How does a binder get a grip on a surface that is mostly polar? This site mixes lysines, acids and an arginine with only a few greasy residues, spread over helices and loops. Water already suits such groups, so a partner has to replace the interactions it displaces. The target is UPF0235 protein GX648_06580, from the TACK group, and the binder is a 115-residue nanobody.

Target sequence: MKINETKDGTTISIFVKPNSPKFKIEYDHEDIIVHSTEEPVKGKVNKEIIKEVGKLLGSKVEIISGLTSKQKVLLIINADKTDVEHTLKRAV

Starting nanobody: QVQLVESGGALVQPGGSLRLSCAASGFTISNAQVRWYRQAPGKEREWVAGMSSSGKYTSYEDSVKGRFTISRDDARNTVYLQMNSLKPEDTAVYYCNVLKNGDYWGQGTQVTVSS

Numbering runs sequentially along each chain, with no antibody scheme. Every structure and outcome here comes from a computer model, not from an experiment. Each step makes one or two swaps in the incumbent, the best design so far, and is compared with it.

## Step 1: S59F/N101S

Binder S59, in CDR2, lies lightly against the target's G58 to K60, I77 and N78, while N101 in CDR3 hydrogen-bonds through its backbone to target R90. Swapping both is predicted to destabilize the complex severely. The model finds no convincing pose. A phenyl ring may be too bulky at 59, but either swap could be responsible.

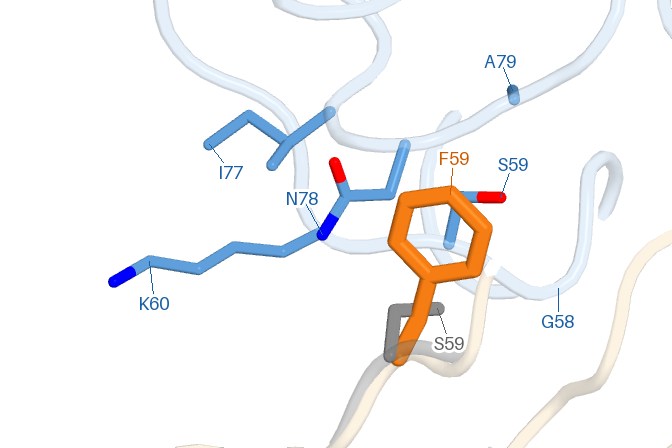
S59F laid onto the earlier pose near target G58, K60 and N78, with the old side chain gray, the new one orange and target residues blue. Here and below, any dashes link polar atoms that lie close in one sampled model; some don't hold up in repeat predictions, and the text doesn't count them.

## Step 2: T58N/N101F

The backbone of binder T58 hydrogen-bonds to target N78, as that of N101 does to R90. This variant is more likely to bind, by the model, and becomes the incumbent. Both new residues merely graze those partners, and binder R35 trades a bond to the target's L57 backbone for one to T87. The contacts do not explain the gain.

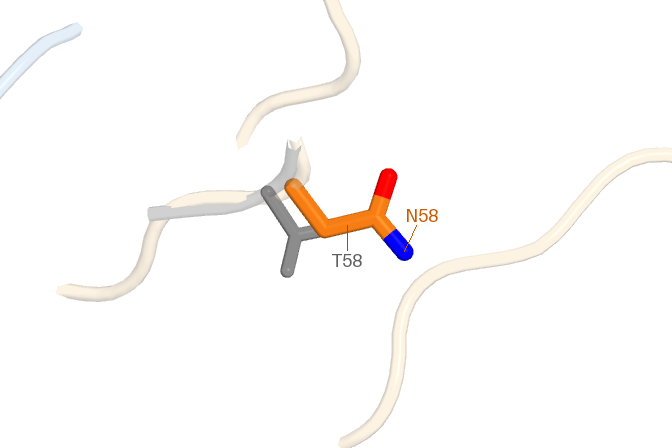
T58N, with no target residue near enough to draw.

## Step 3: R35Y

Binder R35, in CDR1, rests on target G58 and hydrogen-bonds to T87 and the backbone of L56. Tyrosine here is predicted to destabilize the complex greatly, and no reliable pose emerges. Arginine carries several hydrogen-bond donors on a flexible stalk, and a rigid ring with one hydroxyl probably cannot serve the same acceptors.

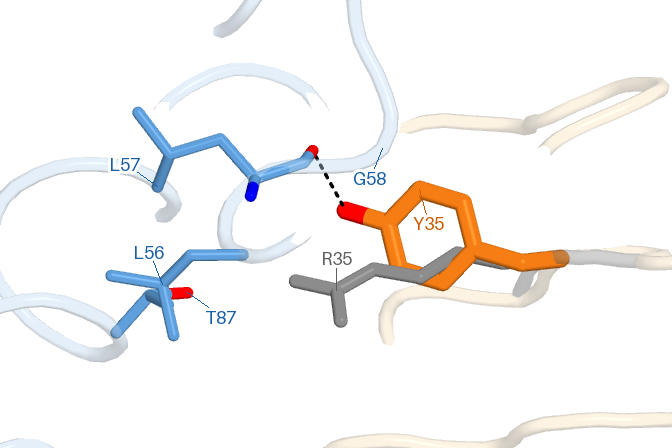
R35Y beside target L56, L57, G58 and T87.

## Step 4: Y57K/L99I

In CDR2, Y57 lies against the target's N78, A79 and D80, and in CDR3, L99 sits on H86 and T87. The model rates the double swap far more likely to bind, so it takes over as incumbent.

K57 keeps contact with N78, and I99 only brushes the old partners. Elsewhere, binder R35 regains its bond to the L57 backbone, and the backbone of binder R45 bonds to target K55. A positive charge near D80 plausibly helps, though this step cannot divide the credit.

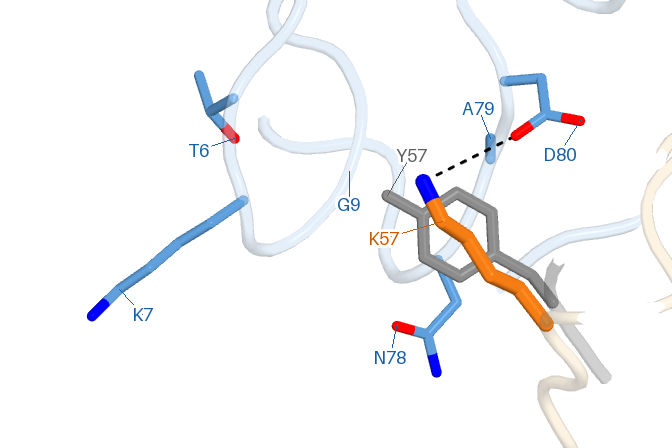
Y57K near target N78, A79 and D80.

## Step 5: R35M/G50A

Binder R35 now bonds to the target's L56 and L57 backbone and to T87, and G50 in CDR2 just reaches target G58. With both swapped, the design is much less likely to bind, by the model, which cannot place it with confidence. Methionine is long but has no side-chain donors, a likely problem here. The added methyl at 50 may also crowd the interface.

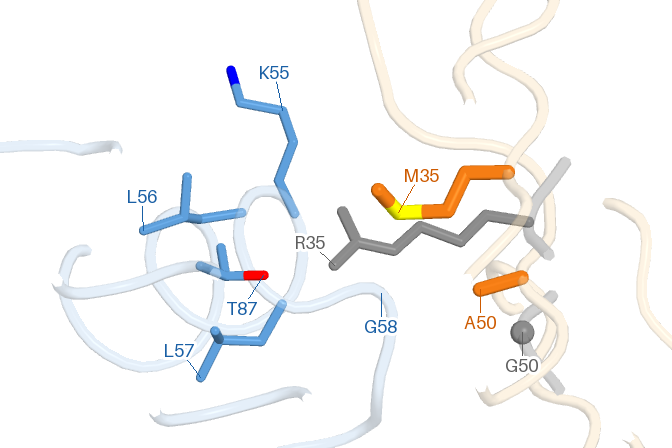
R35M/G50A with target K55 to G58 and T87.

## Step 6: G102E

G102, in the binder's CDR3, has only a glancing contact with target R90. Glutamate leaves the predicted stability essentially unchanged, and the incumbent stays. E102 touches R90 just as lightly and forms no salt bridge. Opposite charges apparently gain little from merely being neighbors.

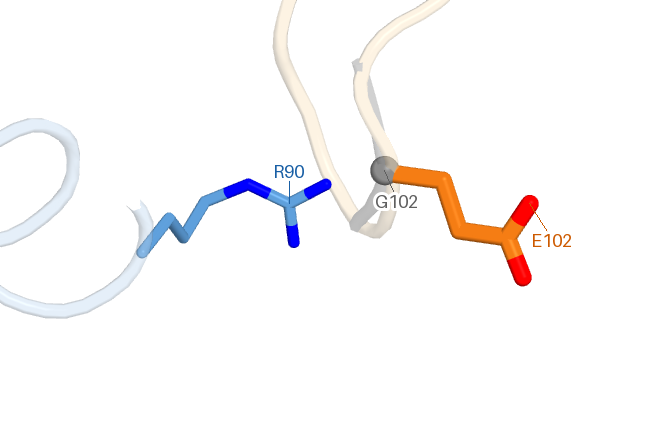
G102E next to target R90.

## Step 7: Q33Y

Q33 in CDR1 hydrogen-bonds to the backbone of target L57 and leans on D83. The swap is predicted to stabilize the complex and is carried forward.

Y33 keeps both interactions and adds a bond to the backbone of target G58. Its ring probably holds the hydroxyl where the helix runs into a loop, a place where backbone groups often lack partners. Binder S59 also picks up a bond to N78, and K57 settles against D80, although R35 loses some packing.

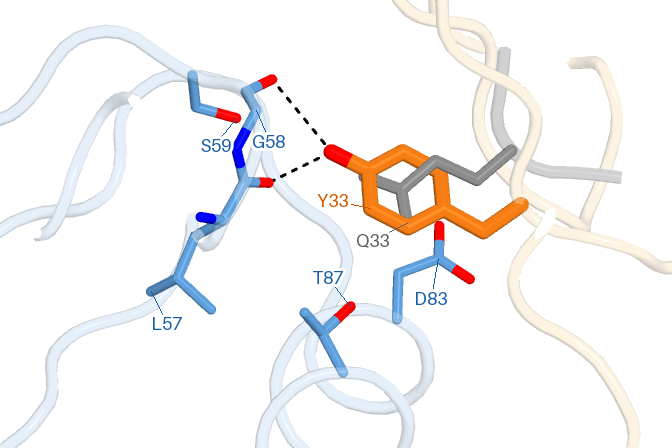
Q33Y among target L57, G58 and D83.

## Step 8: Y33T/F101D

Binder Y33 spans the target's L57 and G58 backbone and D83, whereas F101 only skims R90. By the model, replacing them makes binding less likely. T33 loses the backbone bonds and hardly meets D83, and D101 bonds to R90 through its backbone without forming a salt bridge. Threonine's hydroxyl likely sits on too short a side chain, though the swap at 101 may contribute.

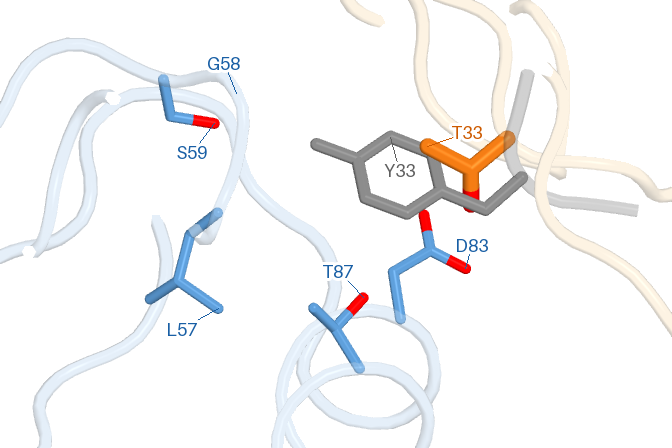
Y33T facing target L57, G58 and D83.

## Step 9: Y33F/I99S

These swaps remove the hydroxyl from Y33, the binder's link to the L57 and G58 backbone, and shrink I99, which now rests on target H86 and R90. The predicted result is a far less stable complex. F33 still lies against D83 but makes no hydrogen bonds, and S99 keeps only a faint contact with R90. Either loss could account for the drop.

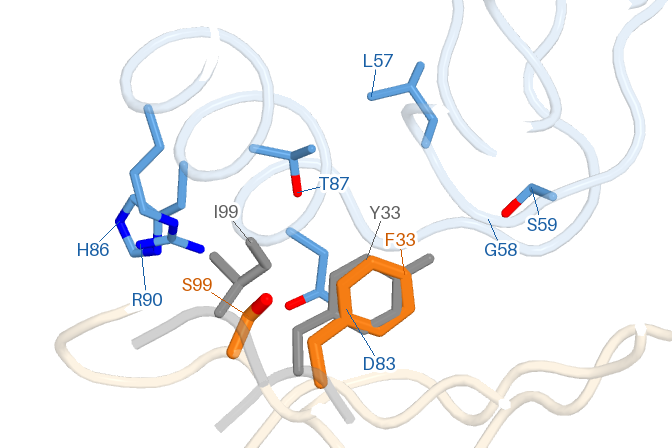
Y33F/I99S with target L57, G58, D83, H86 and R90.

## Step 10: Y33G/S53G

Y33 contacts target L57, G58 and D83, and S53 in CDR2 holds D83 with both backbone and hydroxyl. A pair of glycines makes the design much less likely to bind in the model. G33 scarcely reaches D83, the G53 backbone bonds to D80 instead, and binder K57 loses a salt bridge to D80. The swaps strip D83 of its partners and may also loosen both loops.

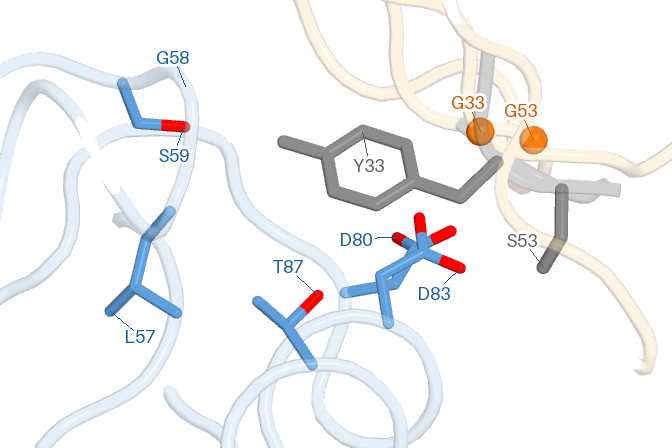
Y33G/S53G near target L57, G58, D80 and D83.

## Step 11: Y33E/R35V

Between them, binder Y33 and R35 hydrogen-bond to the target backbone from L56 to G58. Changing both is predicted to destabilize the complex sharply, and no trustworthy pose remains. Neither glutamate nor valine offers a side-chain donor to backbone carbonyls, and E33 would probably be repelled by target D83.

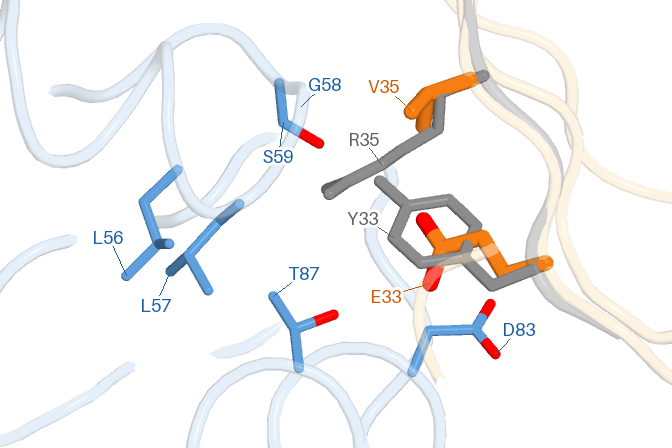
Y33E/R35V laid onto the earlier pose by target L56 to G58 and D83.

## Step 12: S53G/I99R

Binder S53 bonds to target D83, and I99 covers H86 and R90. The model finds this variant far less likely to bind and gives it no dependable pose. Glycine removes a hydroxyl that suits the acid, while arginine would put a bulky positive group beside R90. Their separate costs are unknown.

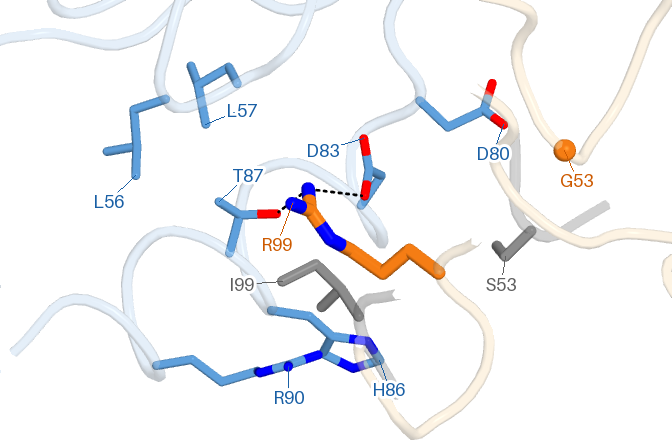
S53G/I99R with target D83, H86 and R90.

## Step 13: K57Y

Binder K57 lies against target N78 and D80 and forms a salt bridge with D80. Restoring the original tyrosine is predicted to destabilize the complex. Y57 touches N78, A79 and D80, and binder S52 and S54 gain bonds to D80, but the salt bridge and binder S59's bond to N78 are gone. This single swap suggests that charge pairing is worth more here than broader packing, and that lysine contributed in step 4.

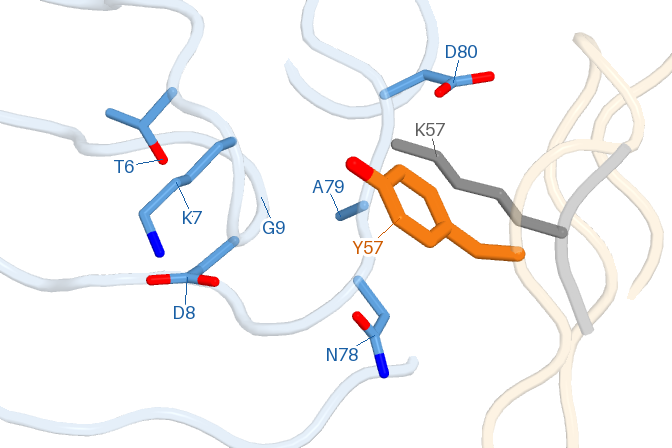
K57Y beside target N78, A79 and D80.

## Step 14: Y33I/K100E

Y33 bonds to the target's L57 and G58 backbone, and the backbone of K100 in CDR3 bonds to R90. Binding becomes much less likely, according to the model. I33 retains only the contact with D83, and the E100 backbone bonds to H86 instead of R90. The lost tyrosine bonds are a plausible cause, but the charge reversal clouds the comparison.

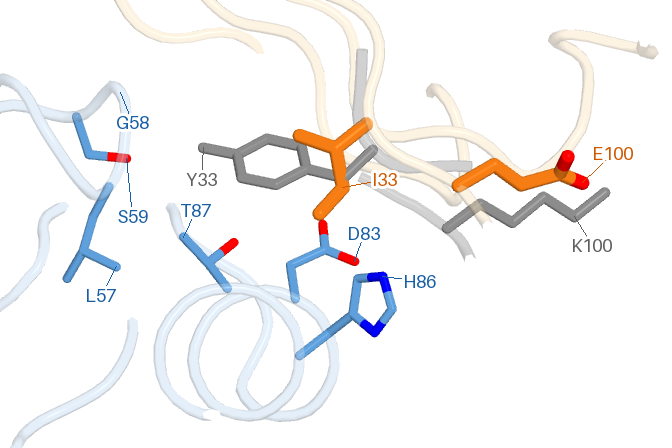
Y33I/K100E near target L57, G58, D83 and H86.

## Step 15: I99L/F101L

In the binder's CDR3, I99 sits on target H86 and R90, with F101 at the fringe of R90. Two leucines are predicted to make the complex less stable. L99 adds contact with T87 and the L101 backbone bonds to R90, but binder R35 loses its bond to L57, and S59 its bond to N78. Small changes in CDR3 shape may shift the fit across the interface.

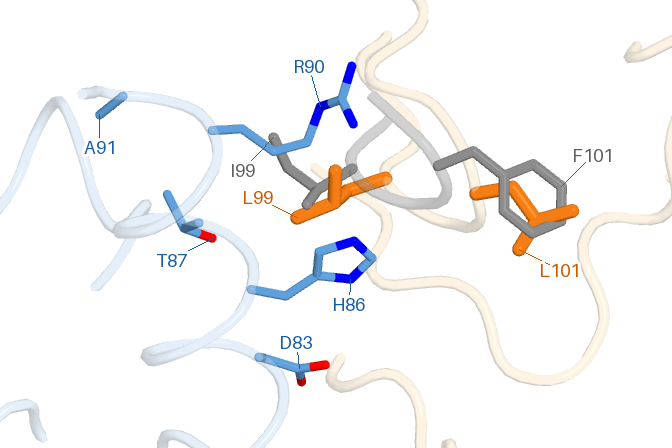
I99L/F101L by target H86, T87 and R90.

## Step 16: Y33I

This time Y33, with its bonds to the target's L57 and G58 backbone and its contact with D83, changes alone. The complex is predicted to be strongly destabilized. I33 stays against D83, but the bonds vanish, and binder S59, I99 and K100 lose contacts too. This swap could explain step 14 by itself, and suggests that hydrophobic bulk cannot replace a far-reaching donor. The contacts do not explain why the threonine variant in step 8 suffers less.

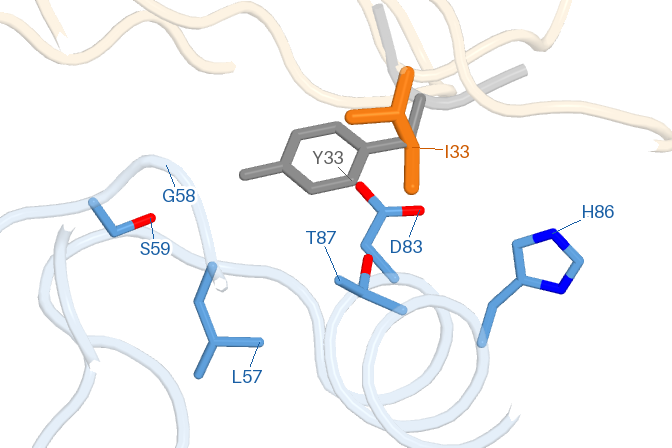
Y33I facing target L57, G58 and D83.

## Step 17: S53A/S54D

Binder S53 and S54 hydrogen-bond to target D83 and D80, respectively. With these swaps the design is far less likely to bind, by the model, and has no credible pose. Alanine drops one hydroxyl, and aspartate replaces the other with a negative charge facing an acid. Both probably hurt, though neither is tested alone.

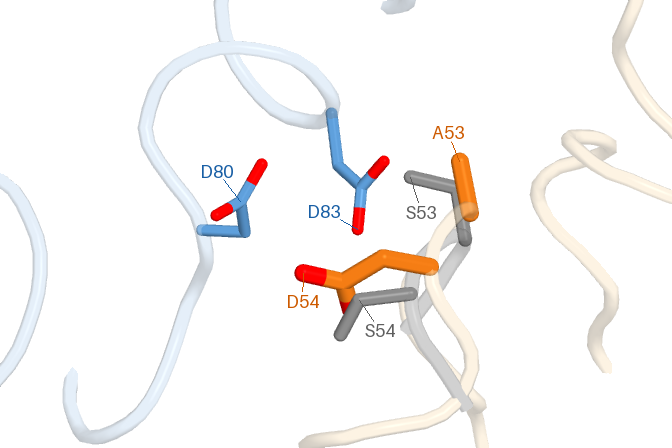
S53A/S54D opposite target D80 and D83.

## What this target wants

The best design is the incumbent from step 7, carrying Q33Y/Y57K/T58N/L99I/N101F. It has a confidently modelled interface and is predicted to be far more likely to bind than the start.

Final nanobody: QVQLVESGGALVQPGGSLRLSCAASGFTISNAYVRWYRQAPGKEREWVAGMSSSGKKNSYEDSVKGRFTISRDDARNTVYLQMNSLKPEDTAVYYCNVIKFGDYWGQGTQVTVSS

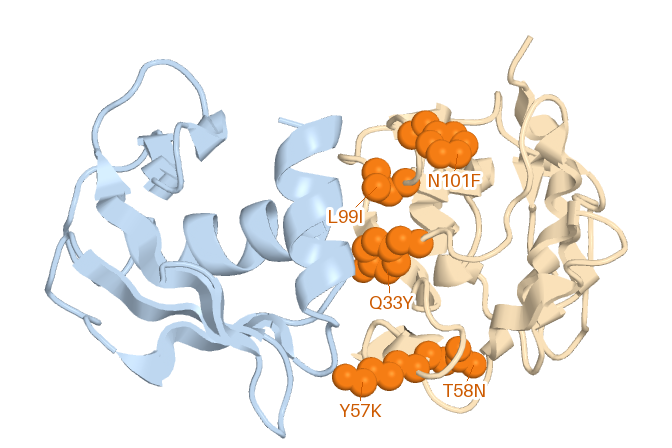
The final complex, with the target pale blue, the binder pale orange and the changed side chains as orange spheres.

Above all, the predictions favor long hydrogen-bond donors aimed at the target backbone from L56 to G58: tyrosine at binder position 33 and arginine at 35. Every variant that gives up either fares worse. Around the target's D80 and D83, they favor lysine at 57 and, on the evidence of paired swaps, serines at 53 and 54. Isoleucine at 99 appears to suit H86 and R90. The retained N58 and F101 arrive together, and their individual value is unresolved.

The binder's framework also contributes, though these positions are never varied. Y37 and W47 bond to the backbone of target K55 and G58, E44 pairs with K51 and K55, and D62 pairs with K60.

The model's outcomes argue against short or nonpolar side chains at 33 and 35 and, less directly, against placing like charges face to face. An acid at 102 brings no predicted benefit, so opposite charges seem to pay only where the side chains can actually pair.